# Substitutions in a nanobody designed against ribosomal protein uL22

The starting design was a 124-residue nanobody set against a largely helical surface of large ribosomal subunit protein uL22 from Rickettsia bellii. All structures and binding changes described here were computed, and none was measured in a laboratory.

Target sequence: MVQENKNFATAKAKSIRVSPRKLNLVAAFIRNMKVSEALVQLTFSPKRISKVVKACLQSAVANAENNLGLDIDRLVITNATVGKALVMKRVMPRAKGRATRINKFFSNLYITVTEKEDN

Starting nanobody: QVQLQESGGGLVQAGGSLRLSCTTSGFLGDDDALSWFRQAPGEEREFVGEIHIFTGGTRYADSVKGRFTISRDNAKNTFYLQMNSLKTEDTAVYYCARRNVFYTSLSEENFDPWGQGTQVTVSS

Backbone model:
Amino acid sequence: MVQENKNFATAKAKSIRVSPRKLNLVAAFIRNMKVSEALVQLTFSPKRISKVVKACLQSAVANAENNLGLDIDRLVITNATVGKALVMKRVMPRAKGRATRINKFFSNLYITVTEKEDN
Amino acid sequence: QVQLQESGGGLVQAGGSLRLSCTTSGFLGDDDALSWFRQAPGEEREFVGEIHIFTGGTRYADSVKGRFTISRDNAKNTFYLQMNSLKTEDTAVYYCARRNVFYTSLSEENFDPWGQGTQVTVSS
């Protein structure tokens, strides 16, 4: 990967066992937020989804700091997008010979952090 | 349709505290945020802060960060703006409003409905 003059870093989390809609609500919340603020909000969020999003965000930050030398205090979440991944269809047995169909959704999460100038 | 009603405004001395309420006539959905704005005489409405329904997360304008807190009473469909360490610059009419969280702009057209406002006056 060519890294000269790059002021952004990305991270991907694939095959997350969460519906794309619920994951996108959390992604929308952090979009355009300063990384420092987003980490605090995700840390104290009661939603279990927030832990998954935090982990992906931390990976993007680590890439920005360690690989590109970017200033963490200037990082902003410029992209937080969700893609639909595999849907696993299951059948759950029920009483009296009936069966219920259950869908298990998997999602992909893509986070980009970008170093922004003051102003 | 959802209706919003602010209450709790009044006169308070600088350094004091005041809690505003925003009561909803219906339910806000997971796609909604409940936002607070304020407007001083002769000025445009200024974003104060908001709470996202699904995440419970909050955002604040830099001018009020650390002094104001937004919370929700789940049992009563009521939202609060706790204002501490009040300054004379905080004097304004305060409004609550609903927006869809997927609209990124805080332009007034992205909010529907608005409350009618409640006056807060901070004296020195």
């Amino acid at each position: 990967m060519v890294q000269e003059n790059k002021n952004f870093a990305t991270a991907k989390a694939k095959s997350i066992r969460v519906s794309p809609r619920k994951l996108n609500l959390v992604a929308a919340f952090i979009r355009n937020m300063k990384v420092s603020e987003a980490l605090v909000q995700l840390t104290f969020s009661p939603k279990r989804i927030s832990k998954v999003v935090k982990a992906c965000l931390q990976s993007a930050v680590a890439n920005a700091e360690n690989n590109l030398g970017l200033d963490i205090d200037r990082l902003v979440i410029t992209n937080a997008t969700v893609g639909k991944a595999l849907v696993m269809k299951r059948v759950m047995p029920r009483a009296k010979g009936r069966a219920t169909r259950i869908n298990k959704f998997f999602s992909n999460l893509y986070i980009t952090v970008t170093e922004k100038e003051d102003n | 349709q959802v209706q919003l009603q602010e209450s709790g405004g009044g006169l308070v001395q600088a350094g004091g505290s005041l809690r505003l309420s925003c009561t909803t006539s219906g339910f806000l959905g997971d796609d909604d945020a409940l936002s607070w704005f304020r407007q001083a005489p002769g000025e445009e409405r200024e974003f104060v802060g908001e709470i996202h329904i699904f995440t419970g997360g909050t955002r604040y304008a830099d001018s009020v960060k650390g002094r104001f807190t937004i919370s929700r009473d789940n049992a009563k469909n009521t939202f609060y703006l706790q204002m501490n360490s009040l300054k004379t610059e905080d004097t304004a009419v305060y409004y609550c409003a609903r927006r869809n969280v997927f609209y990124t702009s805080l332009s007034e057209e992205n909010f529907d409905p608005w409350g009618q406002g409640t006056q807060v006056t901070v004296s020195s």

Residues are numbered sequentially along each chain, not by an antibody scheme. In the starting model, CDR2 supplied much of the interface. Its F54 lay among target K22, L25, V26, K47 and I49, while its H52 and T55 rested against target F29. Binder T58 hydrogen-bonded through its backbone to target Q41, and binder R59 bonded to the backbone of target F29 and R31. From CDR3, F102 covered target N24, L25 and A28. Salt bridges joined binder D31 to target R21 and binder K65 to target E37. Each step modified the parent sequence, meaning the best design up to that point.

1. T104Y, in CDR3, was predicted to improve binding and entered the parent sequence. Neither threonine nor tyrosine kept a steady contact with the target, although binder V101 now reached target A28. The larger ring may have influenced how the loop sat, but no direct contact explained the gain.

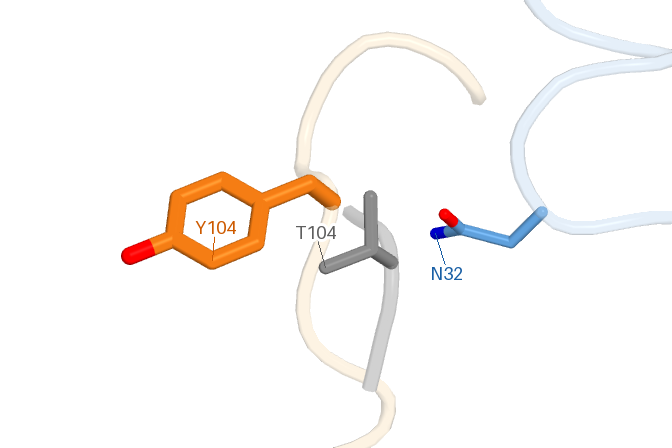
T104Y near target N32, with the old side chain in gray, the new one in orange and target residues in blue. Each close-up shows one of several predicted models, with close polar atoms joined by dashes; the text counts only contacts that most of the models share.

2. F102M, also in CDR3, was expected to reduce affinity. Phenylalanine had covered target N24, L25 and A28, whereas methionine missed A28. Binder V101 lost target A28 too, and binder R59 lost its bond to target R31. A flat, rigid ring probably covered this helical patch better than a flexible chain, and F102 stayed.

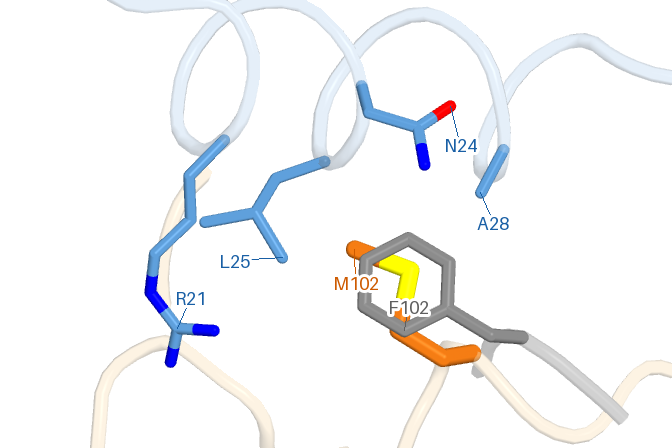
F102M beside target R21, N24, L25 and A28.

3. The CDR2 substitution T55V was predicted to impair binding and was dropped. Valine, which has a methyl in place of threonine's hydroxyl, still met target V26 and F29 and added a backbone hydrogen bond to target S45. Binder H52 also gained a bond to the backbone of target L25. Losses elsewhere may have outweighed these gains: binder R59 gave up contacts with target R31 and M33, and binder V101 left target A28.

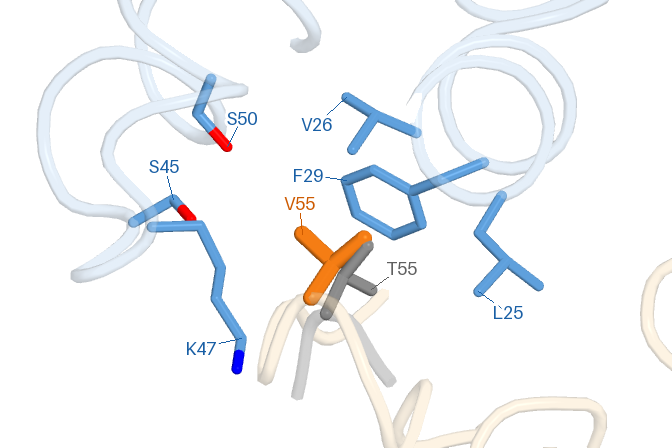
T55V among target L25, V26, F29, S45, K47 and S50.

4. H52R and T58P in CDR2, with R99K and Y104T in CDR3, were predicted to destabilize the complex severely, and none was kept. Binder H52 had touched target F29, and binder T58 had bonded to target Q41, but the variant could not be placed reliably. A charge beside the aromatic ring or a proline constraining the backbone could have been responsible, though the four effects were inseparable.

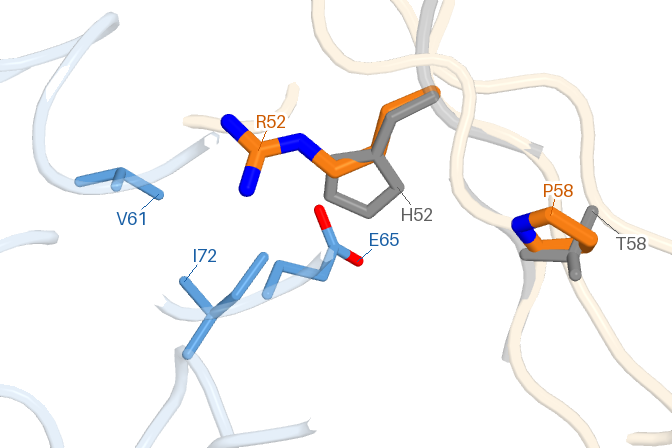
H52R and T58P with target V61, E65 and I72, the old binder overlaid on the new pose.

5. G57W, in CDR2, was predicted to diminish binding sharply. Glycine had only grazed target F29 and Q41. Tryptophan spread across target V26, F29, Q41, L42 and S45, hydrogen-bonding to the last. However, binder F54 lost target V26 and I49, and binder T55 lost target F29. The bulky ring apparently made room at its neighbors' expense, and the parent sequence kept glycine.

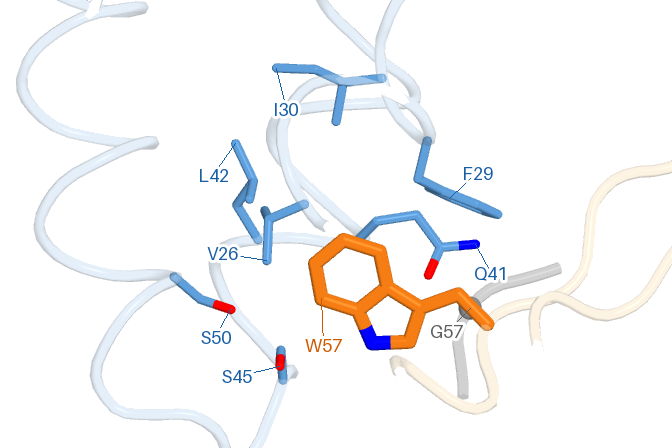
G57W among target V26, F29, Q41, L42 and S45.

6. With H52V in CDR2, affinity was expected to fall steeply, so histidine remained. Its ring had rested against target F29, while the valine variant had no dependable binding geometry. A short, branched side chain may have lacked the reach needed here.

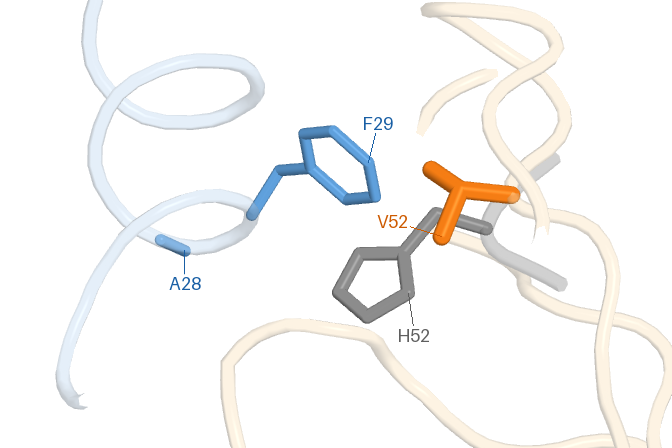
H52V beside target A28 and F29.

7. F54I, in CDR2, was predicted to impair binding greatly and was discarded. Phenylalanine had sat among target L25, V26 and I49, flanked by target K22 and K47, whose long carbon chains can also shelter a ring. With isoleucine, the nanobody's placement became uncertain, suggesting that hydrophobicity without the ring's size and shape was insufficient.

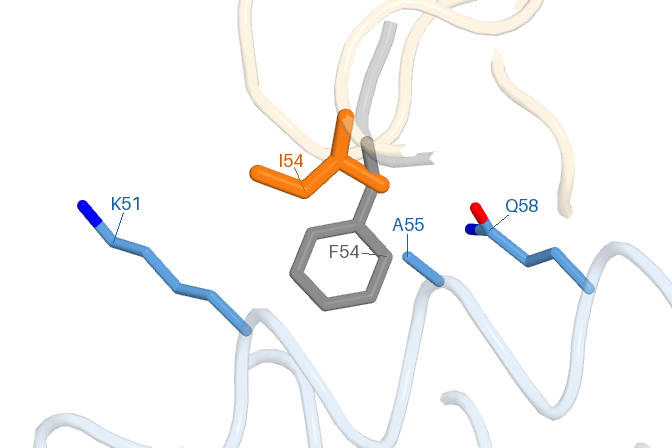
F54I with target K51, A55 and Q58, the old binder overlaid on the new pose.

8. Combining H52L, F54D and G57I in CDR2 with F102Y in CDR3 was expected to reduce affinity drastically. The parent sequence stood, and no trustworthy arrangement emerged for comparing contacts. Putting charged aspartate into the largely nonpolar site of binder F54 was a plausible cause, but this step could not judge any substitution individually.

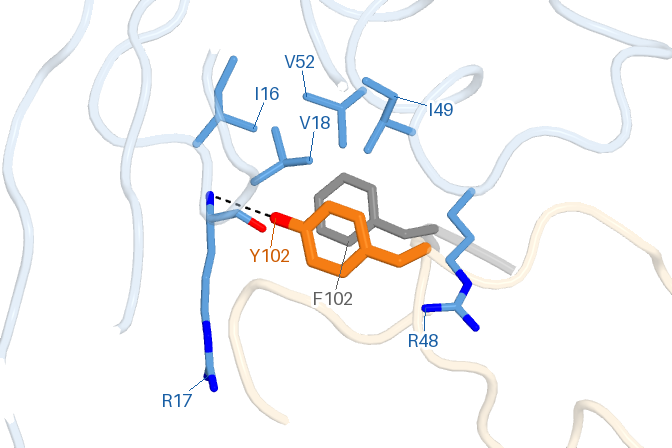
F102Y with target I16, R17, V18, R48, I49 and V52, the old binder overlaid on the new pose.

9. T58M, in CDR2, was predicted to destabilize the complex and was not adopted. The hydrogen bond to target Q41 survived, as a backbone bond can when the side chain changes. Methionine added no contact, however, and binder T55 slipped off target F29. The longer chain seemed to disturb the loop without offering anything in return.

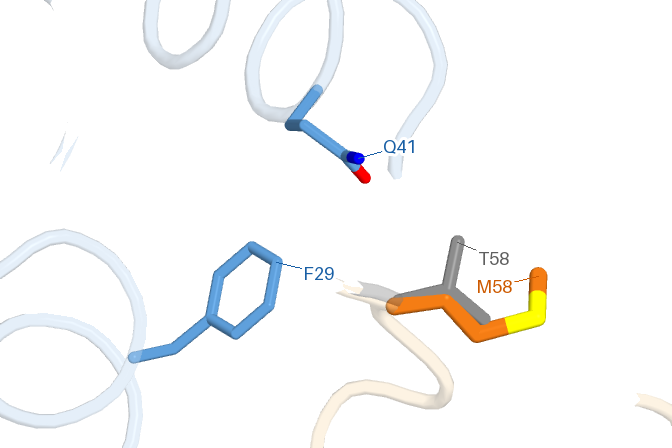
T58M beside target F29 and Q41.

10. The CDR2 substitution G57H was predicted to diminish binding greatly, leaving the parent sequence unchanged. Where glycine had lightly brushed target F29 and Q41, histidine gave no reliable model of the interface. Together with the tryptophan result, this suggested that rigid rings fitted poorly here.

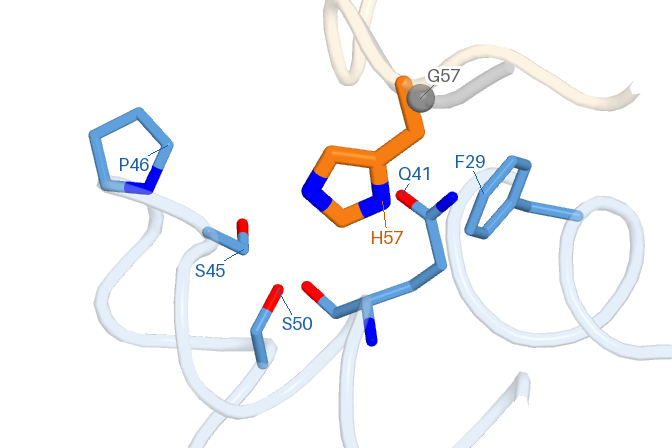
G57H among target F29, Q41, S45, P46 and S50.

11. F54Y, in CDR2, was expected to leave affinity about the same, and phenylalanine was retained. Tyrosine preserved the contacts with target K22, L25, V26 and K47 but lost target I49. Elsewhere, binder Y104 met and hydrogen-bonded to target N32, while binder V101 left target A28. The site appeared to tolerate a hydroxyl as long as the aromatic ring remained.

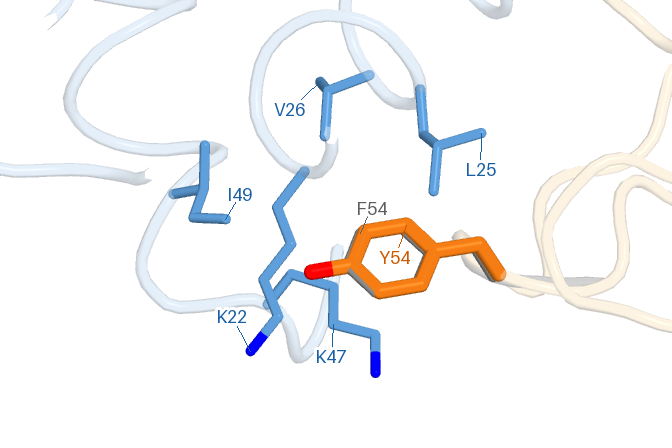
F54Y among target K22, L25, V26, K47 and I49.

12. A33V in CDR1, H52L and T58A in CDR2, and Y104S in CDR3 were together predicted to boost binding, and all entered the parent sequence. Target F29 gained binder V33 and E50 as neighbors, while leucine took over histidine's contact with it. Binder T55 left target V26 and F29 and formed a backbone bond to target S45. Binder A58 lacked the earlier bond to target Q41, binder R59 exchanged its bond to target R31 for contact with target E37, and binder S104 made no lasting contact. Better enclosure of target F29 may have offset the losses, but no single substitution could be credited.

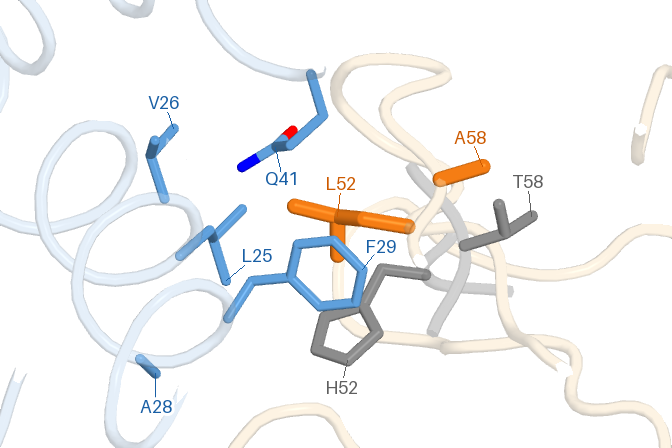
H52L and T58A with target L25, V26, A28, F29 and Q41.

13. V33W in CDR1, I51F and F54L in CDR2, and V101L in CDR3 were predicted to impair binding severely and were all rejected. Binder V33 and V101 had both touched target F29, with binder I51 at its margin, but the variant's contacts could not be assigned with confidence. Larger side chains may have crowded that area, and removing the ring of binder F54 may also have mattered.

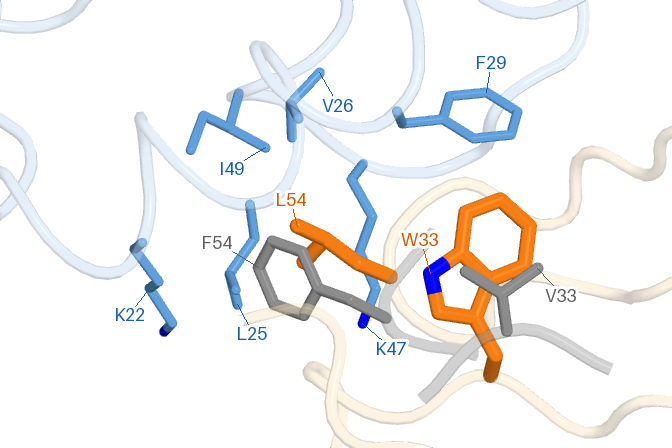
F54L and V33W with target K22, L25, V26, F29, K47 and I49.

14. T55Y, in CDR2, was expected to reduce affinity. Tyrosine kept threonine's backbone bond to target S45 and its contact with target K47. It also lay against target V26, F29, Q41 and S45, hydrogen-bonding to Q41. Yet binder F54 lost target K47, and binder R59 lost target E37. As in step 5, a large residue seemed to gain contacts while unsettling others, and threonine stayed.

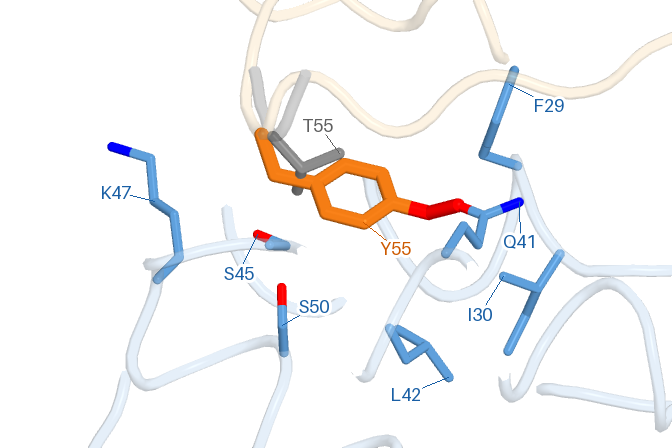
T55Y among target F29, Q41, S45 and K47.

15. G57I, in CDR2, was predicted to stabilize the complex and joined the parent sequence. In place of glycine's glancing contacts, isoleucine nestled against target F29, Q41, L42 and S45. Binder A58 gained a backbone bond to target Q41, and binder R59 bonded to the backbone of target F29 and R31 while leaving target E37. A branched aliphatic chain probably filled the space without displacing binder F54. The same substitution had been part of step 8, showing how a poor combination can contain a change that is favorable in another setting.

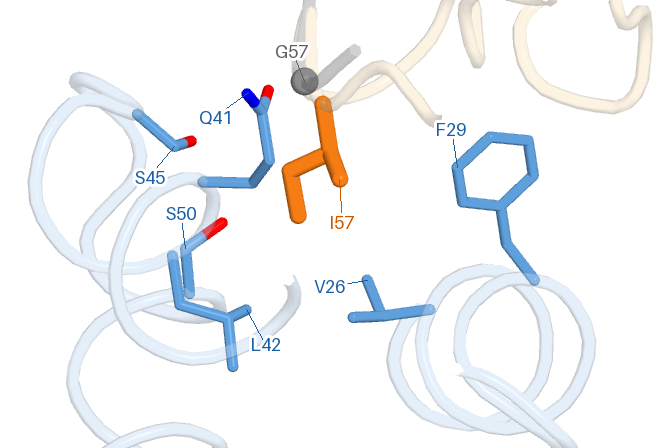
G57I among target V26, F29, Q41, L42, S45 and S50.

16. D31L in CDR1, with I51V, I57V and A58N in CDR2, was predicted to diminish binding sharply, and the set was dropped. Binder D31 and I51 had only skimmed the target, whereas binder I57 and A58 had been well engaged around target Q41. The variant had no convincing placement. Shortening I57 may have reopened a gap, but the other substitutions could equally have contributed.

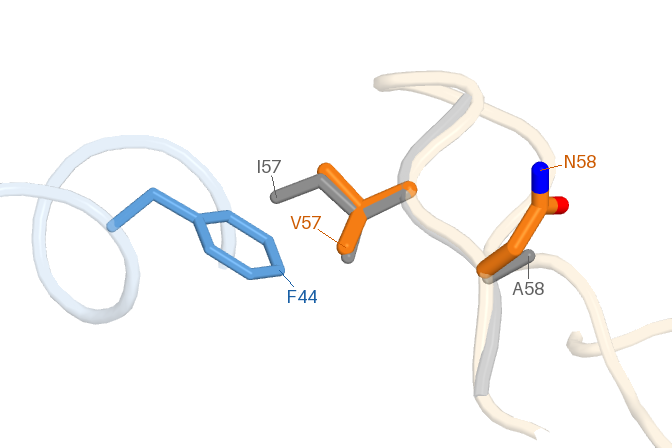
I57V and A58N with target F44, the old binder overlaid on the new pose.

17. E50L, in CDR2, was expected to reduce affinity greatly, so glutamate stayed. Both side chains touched target F29. Binder R59 gained a bond to the backbone of target N32, but binder V101 lost target L25 and A28. Glutamate may have helped position CDR3, although the contacts did not fully explain so large a change.

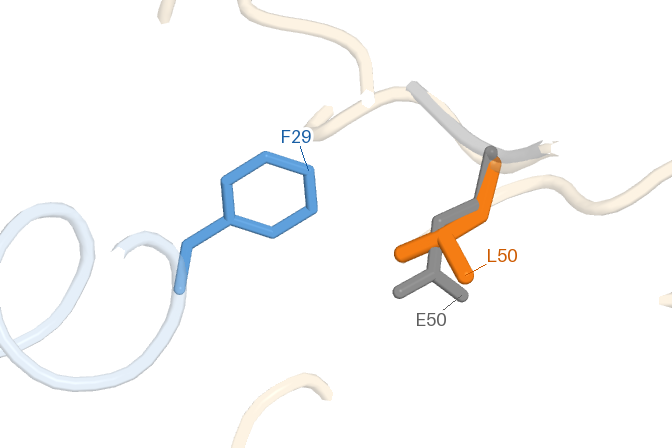
E50L beside target F29.

The best design overall came from step 15 and was predicted to bind far better than the start. It carried A33V, H52L, G57I, T58A and T104S.

Final nanobody: QVQLQESGGGLVQAGGSLRLSCTTSGFLGDDDVLSWFRQAPGEEREFVGEILIFTGIARYADSVKGRFTISRDNAKNTFYLQMNSLKTEDTAVYYCARRNVFYSSLSEENFDPWGQGTQVTVSS

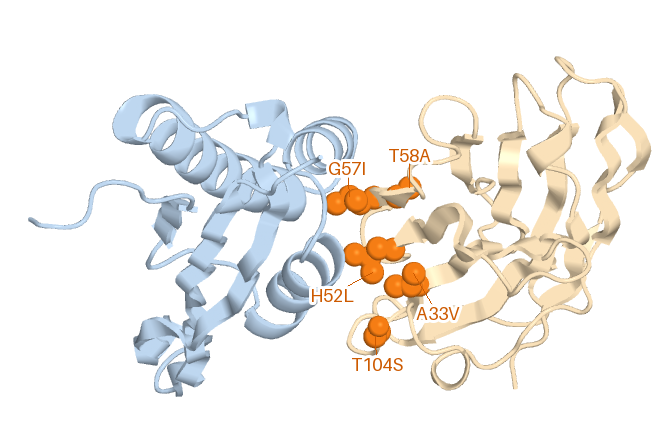
The whole final complex, with the target in pale blue, the binder in pale orange and side chains that differ from the start as orange spheres.

The predictions favored a binder that surrounded target F29 with moderately sized side chains: V33, E50, L52, I57, R59 and V101. Beside that cluster, they favored aromatic rings, with phenylalanine or tyrosine at binder position 54 against target L25 and V26, and phenylalanine at 102 over target N24, L25 and A28. Isoleucine suited binder position 57, although the rings tried there were tested in an earlier parent sequence.

The favored design also kept a polar border. Small residues at binder positions 55 and 58, threonine and alanine, made backbone bonds to target S45 and Q41, and binder R59 bonded to the target backbone. In the framework, Y60 and K65 engaged target E37, and D62 paired with target K34, though these residues and R59 were never varied.

On the binder, the predictions argued against removing the rings at 54 or 102, placing tryptophan or histidine at 57, using valine at 52, lengthening 58 to methionine, exchanging T55 for valine or tyrosine, or replacing E50 with leucine. Added contact appeared most useful when it left binder F54 and CDR3 seated against the target helix.